# Fitting a minibinder to the strands and helices of RuvA

This site poses a problem of mixed chemistry: a binder must satisfy the backbone of an exposed strand, cover hydrophobic patches on both strands and helices, and accommodate the charged side chains around them. The target was RuvA from Actinomycetota, a subunit of the Holliday junction branch migration complex. Nothing was tested at the bench, so every structure and every effect on binding is a model's prediction.

Target sequence: MIDRLSGVVVRKYPNSVVIGIGGVGFRVEVPALSMRDLPGEGQEATVFTYLNVKEDALHLYGFAGEDERSLFSLLITVTKVGPKLALALLSNYRPAEIARALAAEDARTLSAVPGLGKKTAERLILELKDKVGDRWIGEDADSRDGASDETASSGEPDTISLARAALAELGMSAAEAEHALRNASVDDTVQTLVRRALTRRS

Starting binder: GIYAEPSFDKKNKILTVRLYDEDGNQVDKASGVAILDDGDVTLFVGVNGEFYEFDFKASSLLDAIIKSANYMLDALKDYRRRH

The predicted pose of the binder on its target:
């Protein structure tokens, strides 16, 4: 099951909301129509989330309803349909409207969305028309999320290189990190290497 | 307010979190590096050259992000109280 976020609405912007948890705000990208269903600033909200992990970035998308999140997950399975385009669809049409357009093969309605051309609308119809029938929500699409993370491969950084990067992120200079990691063993975990380096520095 | 900006290295299961203010400035150079091992999280926090460590459990990456950011806020408050 995909996670959800519960907290206080700190701020609402046209296409995002900040949810406050424990005094820290988390920015969540939300379709405009879904935003209308969220409570106002200062009130508690639950947002159904989709966490998209890319290269060096995390993008947190959110929806007022679970059906919206489920359809979002289904939409992004289509070639050349990414989160940005899926959000545009859900910002212009409710899930039932999208499902009906797909089932009726209504490319005109779909392509009315900015950034969604006729070719992409036809691809959406081809791939999804039979998946949005009576339920108009794809099955548990979380089982096929873009978890394209791969296991270790040759040439990947060793634990010492990872520890050095972590120490740099924590504010240690390159010279300090190199010194603190002298005599480090590649057999130690990253946690152990960082912990020892930080302790030895103190 | 204070905002969290996470990034995640899927291959090595290392989560990085930075705290920013509303102007886009990193708050007191507060950074966190969390190593995820099966639901066990080891979080290291740096605040202006002072370091903190937190060990906790998380049920998901999102849970790890939320808890990490909040522990970092605790570290920031402790740092500011002492300086």
């Amino acid at each position: 099951m995909i996670d959800r976020l519960s907290g206080v609405v700190v701020r609402k912007y046209p296409n995002s909301v900040v949810i406050g948890i424990g005094g820290v705000g988390f920015r969540v990208e939300v379709p405009a129509l879904s935003m209308r269903d969220l409570p106002g600033e200062g009130q508690e909200a639950t947002v159904f989330t989709y966490l998209n992990v890319k290269e060096d970035a995390l993008h947190l998308y959110g929806f007022a309803g679970e059906d919206e999140r489920s359809l979002f997950s289904l939409l992004i399975t289509v070639t050349k349909v990414g989160p940005k385009l899926a959000l545009a669809l859900l910002s212009n049409y409710r899930p039932a409207e999208i499902a009906r357009a797909l089932a009726a093969e209504d490319a005109r309605t779909l392509s009315a969305v900015p950034g969604l051309g006729k070719k992409t609308a036809e691809r959406l119809i081809l791939e999804l028309k039979d998946k949005v029938g009576d339920r108009w929500i794809g099955e548990d699409a979380d089982s096929r999320d873009g978890a394209s993370d791969e296991t270790a491969s040759s040439g990947e950084p060793d634990t010492i290189s990872l520890a050095r990067a972590a120490l740099a992120e924590l504010g240690m200079s390159a010279a300090e990190a190199e010194h603190a990691l002298r005599n480090a063993s590649v057999d130690d975990t990253v946690q152990t290497l960082v912990r020892r380096a930080l302790t030895r520095r103190s | 307010g204070i905002y969290a900006e996470p990034s995640f290295d899927k291959k090595n299961k290392i989560l990085t979190v930075r705290l920013y203010d509303e102007d886009g400035n990193q708050v007191d150079k507060a950074s966190g590096v969390a190593i995820l091992d099966d639901g066990d999280v080891t979080l290291f926090v740096g605040v202006n050259g002072e370091f903190y460590e937190f060990d906790f459990k998380a049920s998901s990456l999102l849970d790890a992000i939320i808890k990490s950011a909040n522990y970092m806020l605790d570290a920031l408050k402790d740092y500011r109280r002492r300086h």

The 83-residue binder laid its first strand along target Gly25, set its helix against the patch around target Phe26, and rested its other strands on the target helices bearing Glu169, Leu170 and Arg195. A script made each variant from the parent sequence, meaning the best design up to that point. All swaps were in the binder, and residues below are the binder's unless marked as the target's.

## The sheet facing the target helices

The first variant changed threonine 42 to isoleucine and phenylalanine 51 to tyrosine, and the predicted effect was negative. On the fourth strand, Ile42 still lay against target Gln191. On the fifth, Tyr51 kept target Leu170 and Leu198 but lost target Arg201. The binder also shifted, breaking the backbone hydrogen bonds from Ile2 and Ala4 to target Gly25. That lost pairing may explain the result, though neither swap could be singled out.

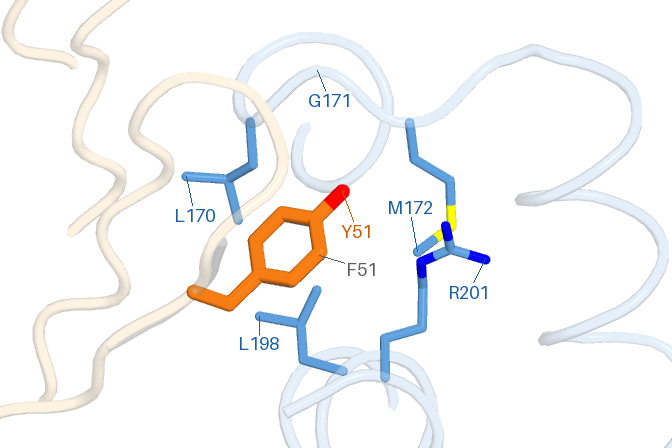
Phenylalanine 51 to tyrosine near target Leu170, Leu198 and Arg201, with the old binder laid onto the new pose, the old side chain gray, the new one orange and target residues blue. The close-ups each come from a single predicted structure, whose polar contacts are dashed; the text counts only contacts that most of the models share.

With leucine 19 to methionine and phenylalanine 51 to tyrosine, computed binding went down. Met19 reached from the second strand to target Val24, where leucine had made no steady contact. However, Tyr51 again missed target Arg201, and Asn70 in the helix lost both its hydrogen bond to the backbone of target Ile21 and its contact with target Gly22.

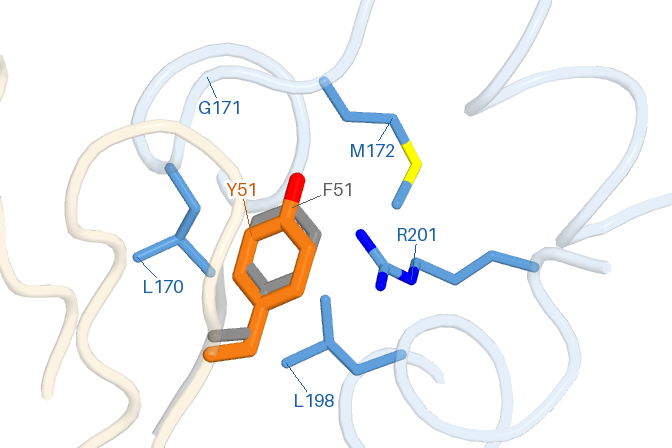
Phenylalanine 51 to tyrosine beside target Leu170, Leu198 and Arg201.

## The first strand and its neighbours

Swapping proline 6 to valine and alanine 69 to threonine was expected to hurt. Val6 met target Leu58 as proline had, while Thr69 in the helix kept target Val24 but lost target Phe26. Ala4 also lost that ring, along with its hydrogen bond to target Gly25. Both new side chains branch close to the backbone, and either might have crowded this snug region.

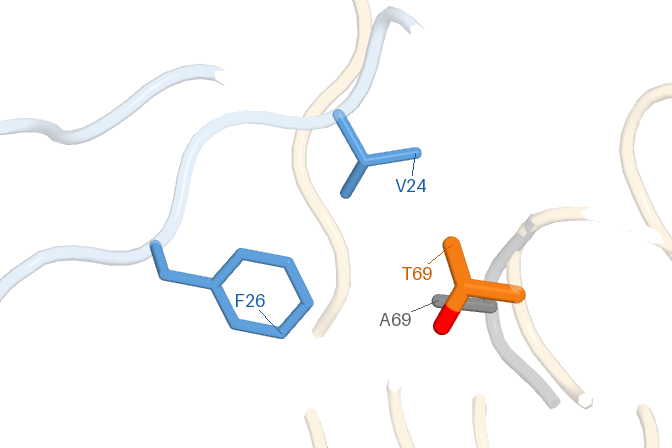
Alanine 69 to threonine with target Val24 and Phe26.

Aspartate 9 to lysine came with valine 27 to alanine, and the modelled interface improved. Asp9 had no steady partner, whereas Lys9 grazed target Asp56. Position 27, in a loop, made no lasting contact in either form. A positive charge in place of a negative one near a target carboxylate is a plausible explanation, although the swaps were not separated. This variant became the parent sequence.

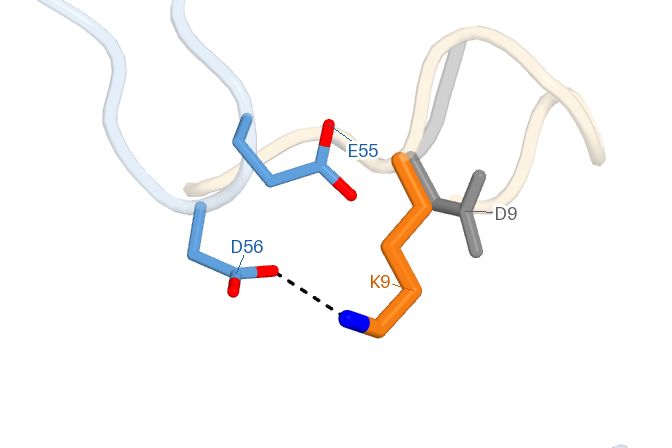
Aspartate 9 to lysine near target Glu55 and Asp56.

Changing phenylalanine 8 to glutamate, asparagine 12 to glutamine and phenylalanine 51 to methionine sent computed binding sharply down. In the parent sequence, Phe8 covered target Val53, Asn12 in the following loop touched target Leu162, and Phe51 covered target Leu170 and Leu198. The variant could not be placed reliably, so its contacts were unknown. A carboxylate on a hydrophobic patch was one likely cost.

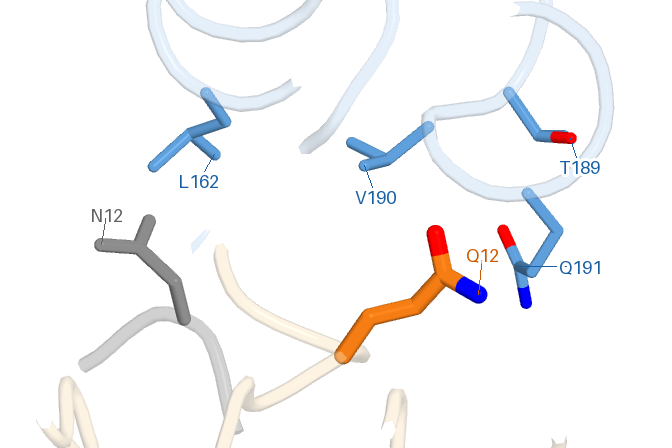
Asparagine 12 to glutamine, overlaid on the parent pose near target Leu162, Val190 and Gln191.

For phenylalanine 8 to methionine, arginine 18 to phenylalanine and leucine 19 to isoleucine, the predicted effect was strongly negative. No dependable pose emerged. The swaps removed the ring on target Val53, reshaped a residue that skimmed target Val24, and took away the second strand's salt bridge to target Glu169, which an uncharged phenylalanine cannot supply.

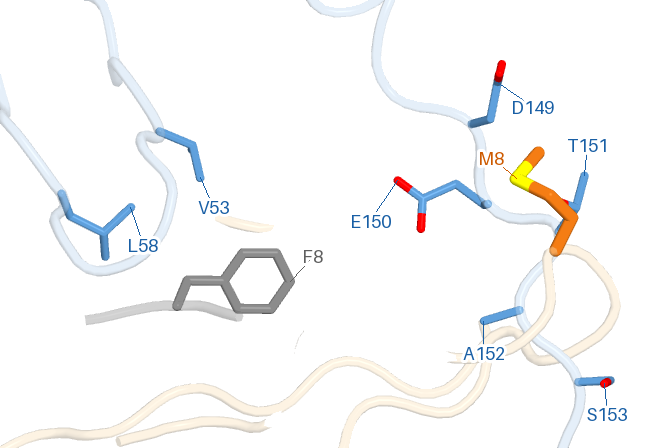
Phenylalanine 8 to methionine, overlaid on the parent pose near target Val53 and Leu58.

## Around target Arg195 and Leu198

When leucine 19 to methionine was paired with aspartate 55 to arginine, the modelled interface deteriorated greatly. The old contacts were only glancing, Leu19 with target Val24 and Asp55, on the fifth strand, with target Arg195. The variant had no trustworthy pose, and such light contacts did not explain so large a loss.

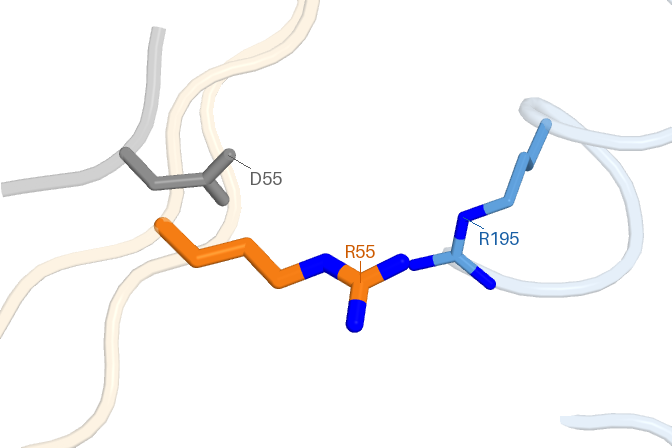
Aspartate 55 to arginine beside target Arg195.

The combination of isoleucine 2 to phenylalanine, aspartate 37 to glutamate and phenylalanine 44 to tyrosine was expected to hurt. Phe2 kept the backbone bond to target Gly25, and position 37 still just brushed target Gln191. Tyr44, on the fourth strand, stayed among target Leu170, Val194, Arg195 and Leu198, but traded packing on target Gln191 for a hydrogen bond to its backbone. Thr42 gained a hydrogen bond to that glutamine too, while Glu53 lost its packing on target Arg195. The added hydrogen bonds may not have repaid the lost packing.

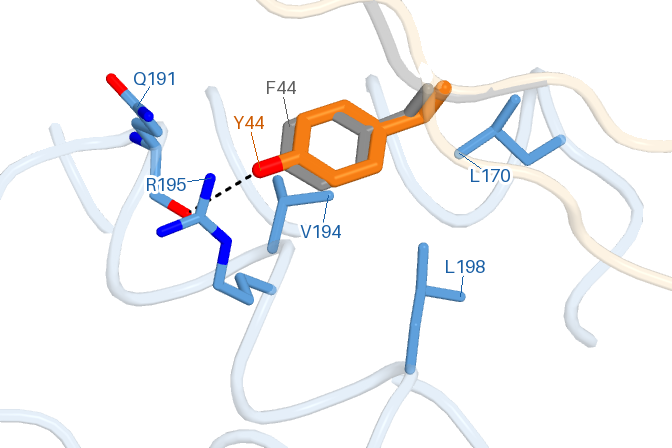
Phenylalanine 44 to tyrosine among target Leu170, Gln191, Val194, Arg195 and Leu198.

Phenylalanine 51 to tyrosine, this time with aspartate 63 to glutamate, left computed binding about level. Tyr51 held all the phenylalanine's partners, including target Arg201. In the helix, the longer Glu63 newly reached target Ile2, as did Leu62. These additions brought no clear benefit, and the parent sequence was kept.

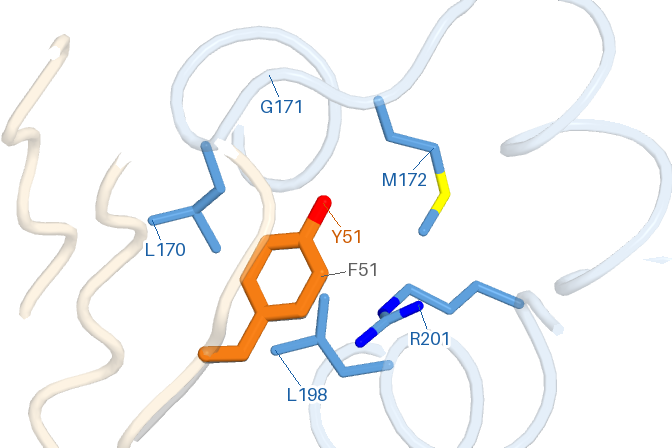
Phenylalanine 51 to tyrosine against target Leu170, Leu198 and Arg201.

## The strand pairing, the adjoining loop and the polar rim

After the swaps alanine 4 to tryptophan, lysine 11 to methionine and isoleucine 65 to valine, computed binding fell steeply. Ala4 had paired with target Gly25 and shared target Phe26 with Ile65 of the helix, while Lys11 only grazed target Ala152. The variant's placement was too uncertain to read, but a bulky indole may not have fitted where a methyl group had sat.

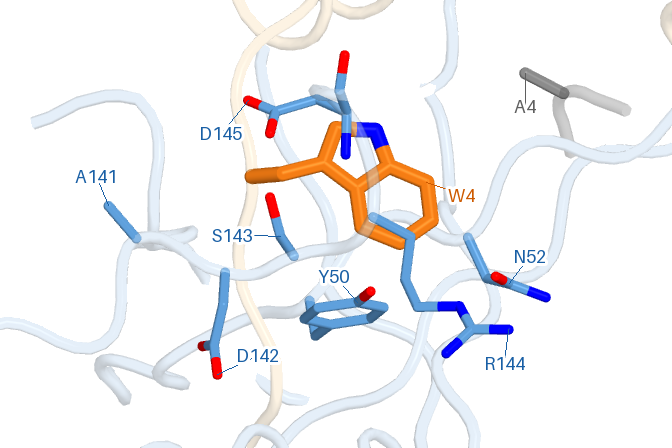
Alanine 4 to tryptophan, overlaid on the parent pose with target Tyr50, Asn52 and Ala141 to Asp145.

Phenylalanine 8 to tyrosine, lysine 11 to proline and glutamate 53 to aspartate together had a strongly negative predicted effect. With no reliable pose, each remained a suspect. Tyrosine added a hydroxyl to the ring that had covered target Val53, proline restricted the loop backbone, and aspartate shortened the fifth-strand side chain that had formed a salt bridge with target Arg195.

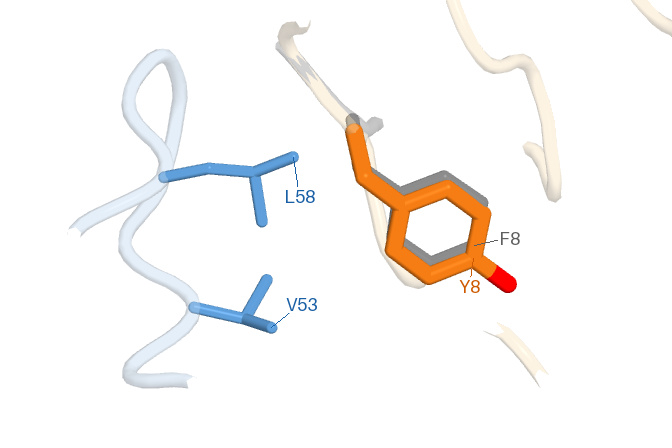
Phenylalanine 8 to tyrosine, overlaid on the parent pose beside target Val53 and Leu58.

Changing lysine 10 to aspartate and serine 31 to arginine was expected to hurt badly. Lys10 had leaned on target Val53, and Ser31, on the third strand, had hydrogen-bonded to both the backbone and side chain of target Glu169. New contacts could not be assigned. Arginine may have been too large for serine's close approach, and aspartate lacks lysine's long hydrocarbon stem.

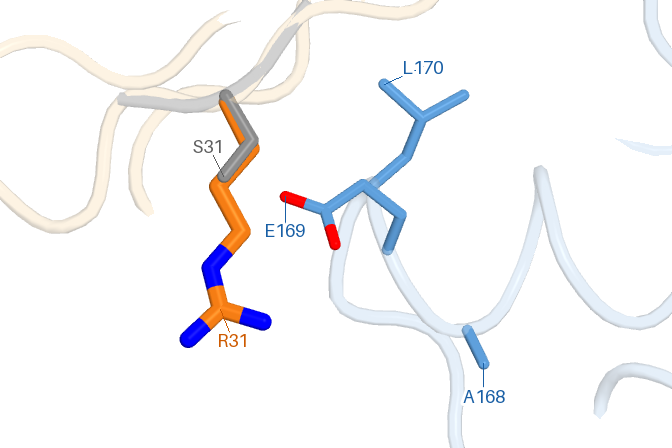
Serine 31 to arginine, overlaid on the parent pose near target Ala168, Glu169 and Leu170.

With isoleucine 2 to leucine, aspartate 55 to arginine and isoleucine 65 to tyrosine, computed binding went up. Leu2 preserved the backbone bond to target Gly25, and Tyr65 took over the contact with target Phe26, perhaps offering it a broader, aromatic surface. Arg55 put a positive charge near target Arg195, normally a liability, so the contacts did not fully explain the gain. The earlier loss with Arg55 evidently depended on its context. All three swaps entered the parent sequence.

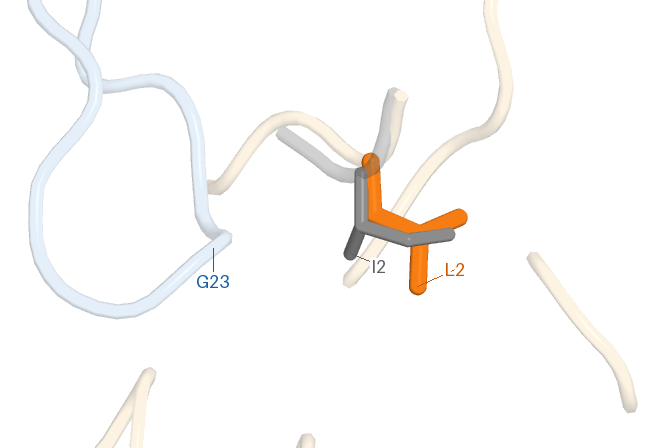
Isoleucine 2 to leucine beside target Gly23.

A variant carrying lysine 11 to glutamine and asparagine 12 to tyrosine saw the modelled interface deteriorate severely. Lys11 had no steady contact in this parent, and Asn12 lay on target Leu162. No convincing pose was found, but both swaps fell in one loop, suggesting that its shape or charge mattered more than its modest contacts implied.

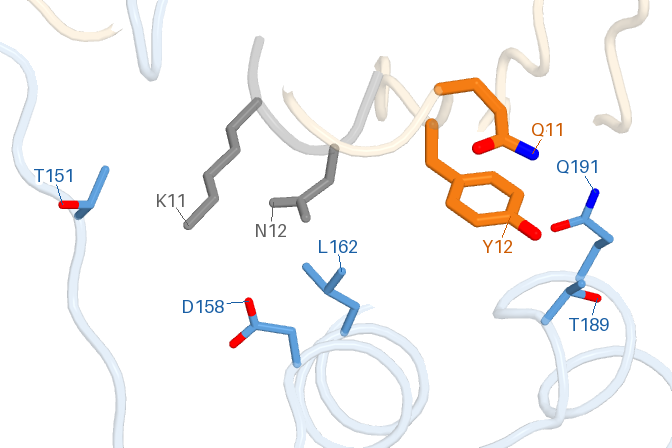
Lysine 11 to glutamine and asparagine 12 to tyrosine, overlaid on the parent pose near target Asp158, Leu162 and Gln191.

## The fifth strand and the binder helix

Leucine 2 to glutamate with glutamate 53 to arginine drove computed binding far down. Leu2 had paired with target Gly25, and Glu53 had bridged to target Arg195. The variant could not be positioned with confidence. A new charge on the pairing strand, a reversed charge facing the target arginine, or both could have been responsible.

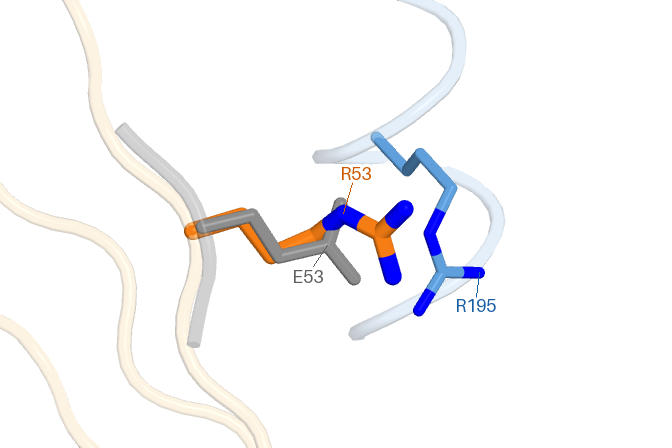
Glutamate 53 to arginine, overlaid on the parent pose beside target Arg195.

For phenylalanine 51 to tyrosine, glutamate 53 to lysine and asparagine 70 to leucine, the predicted effect was positive. Tyr51 retained target Leu170, Leu198 and Arg201. Lys53 gave up the salt bridge and sat near the like charge of target Arg195, while Arg55 was no longer close to it. Leu70 lost asparagine's hydrogen bond to target Ile21 but covered target Val24 as well as Gly22. Elsewhere in the helix, Asp63 gained target Ile2, Leu62 lost target Asp3, and Ile66 lost target Ile21. Hydrophobic cover from Leu70 may have driven the gain, though no variant isolated it. The salt bridge was dispensable in this setting, and all three swaps were carried forward.

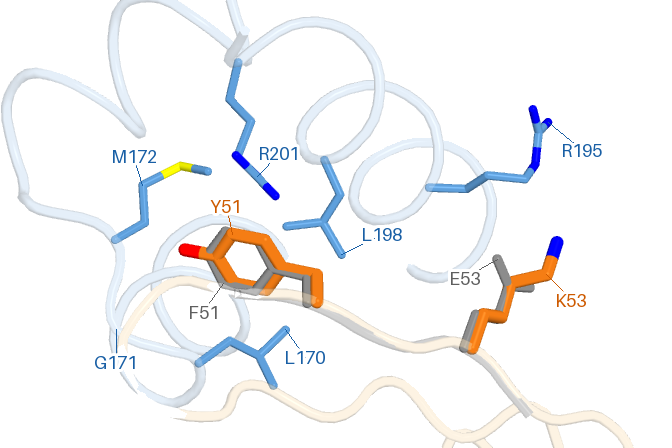
Phenylalanine 51 to tyrosine and glutamate 53 to lysine near target Leu170, Arg195, Leu198 and Arg201.

Swapping tyrosine 51 to tryptophan and leucine 73 to phenylalanine had a roughly neutral predicted effect. In the helix, Phe73 added target Gly22 to the existing contacts with target Gly23 and Val24. Trp51, however, made no steady contact, and target Glu169 lost its packing with Thr16 and its hydrogen bonds with Ser31. Gains and losses may have cancelled, and the parent sequence stayed.

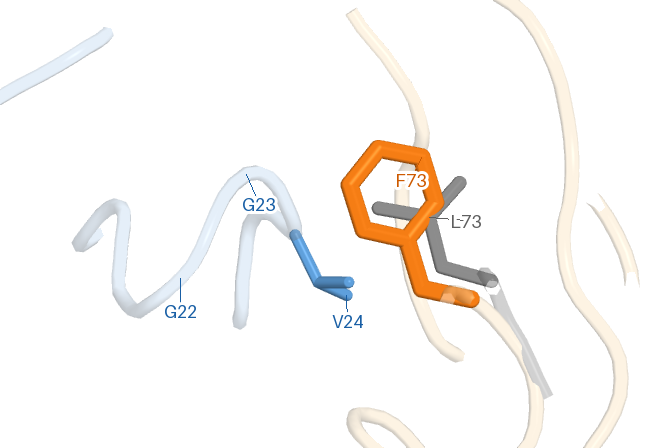
Leucine 73 to phenylalanine over target Gly22, Gly23 and Val24.

With lysine 10 to histidine, asparagine 12 to isoleucine and leucine 70 to threonine, the modelled interface deteriorated greatly. Lys10 had touched target Val53 and Glu55 and formed a backbone hydrogen bond with the latter. Asn12 had met target Leu162, and Leu70 had covered target Gly22 and Val24. No credible pose remained, so a disturbed loop and reduced hydrophobic cover were only possible causes.

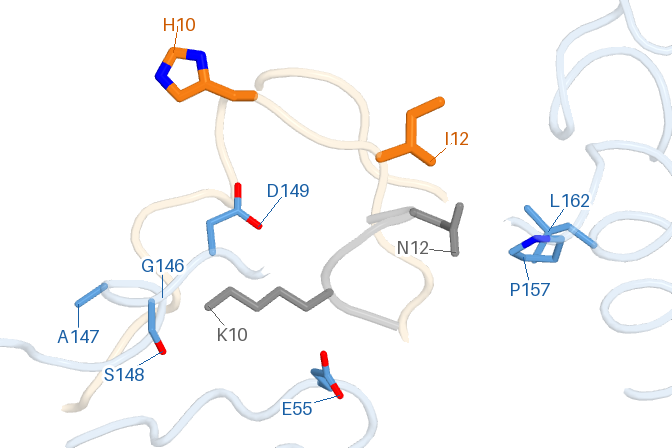
Lysine 10 to histidine and asparagine 12 to isoleucine, overlaid on the parent pose near target Glu55, Pro157 and Leu162.

## The whole interface

The best design combined Lys9 and Ala27, then Leu2, Arg55 and Tyr65, and then Tyr51, Lys53 and Leu70. Its computed binding was far above that of the start, and its interface was confidently predicted, with Lys9 now forming a salt bridge to target Asp56.

Final binder: GLYAEPSFKKKNKILTVRLYDEDGNQADKASGVAILDDGDVTLFVGVNGEYYKFRFKASSLLDAYIKSALYMLDALKDYRRRH

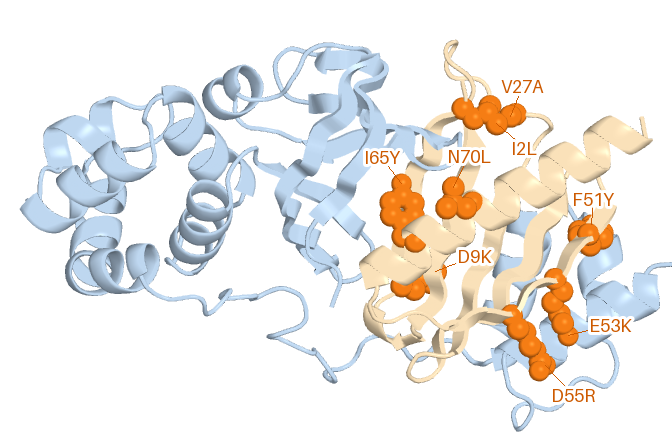
The final complex, with the target pale blue, the binder pale orange and side chains that differ from the start as orange spheres.

On the target's strands, the predictions favored backbone pairing from positions 2 and 4 to target Gly25, with an aliphatic residue at 2 and small alanines at 4 and 69 beside target Phe26. Around these, they favored hydrophobic cover from Tyr65, Ile66, Leu70 and Leu73, with Phe8 on target Val53 and Leu58 and a positive residue at 9.

On the target's helices, they favored aliphatic Val33 and Ile35, phenylalanine at 44, and phenylalanine or tyrosine at 51 that kept hold of target Arg201. Target Glu169 was served by the positive Arg18 and the small, hydrogen-bonding Ser31. An acidic partner for target Arg195 was not required.

The predictions argued against replacing Phe8 or the loop of Lys10, Lys11 and Asn12, since every variant that did so fared far worse. Bulk at 4 or 31 and loss of the charge at 18 also looked risky. Because the swaps always came in groups, these preferences remain inferences from combinations.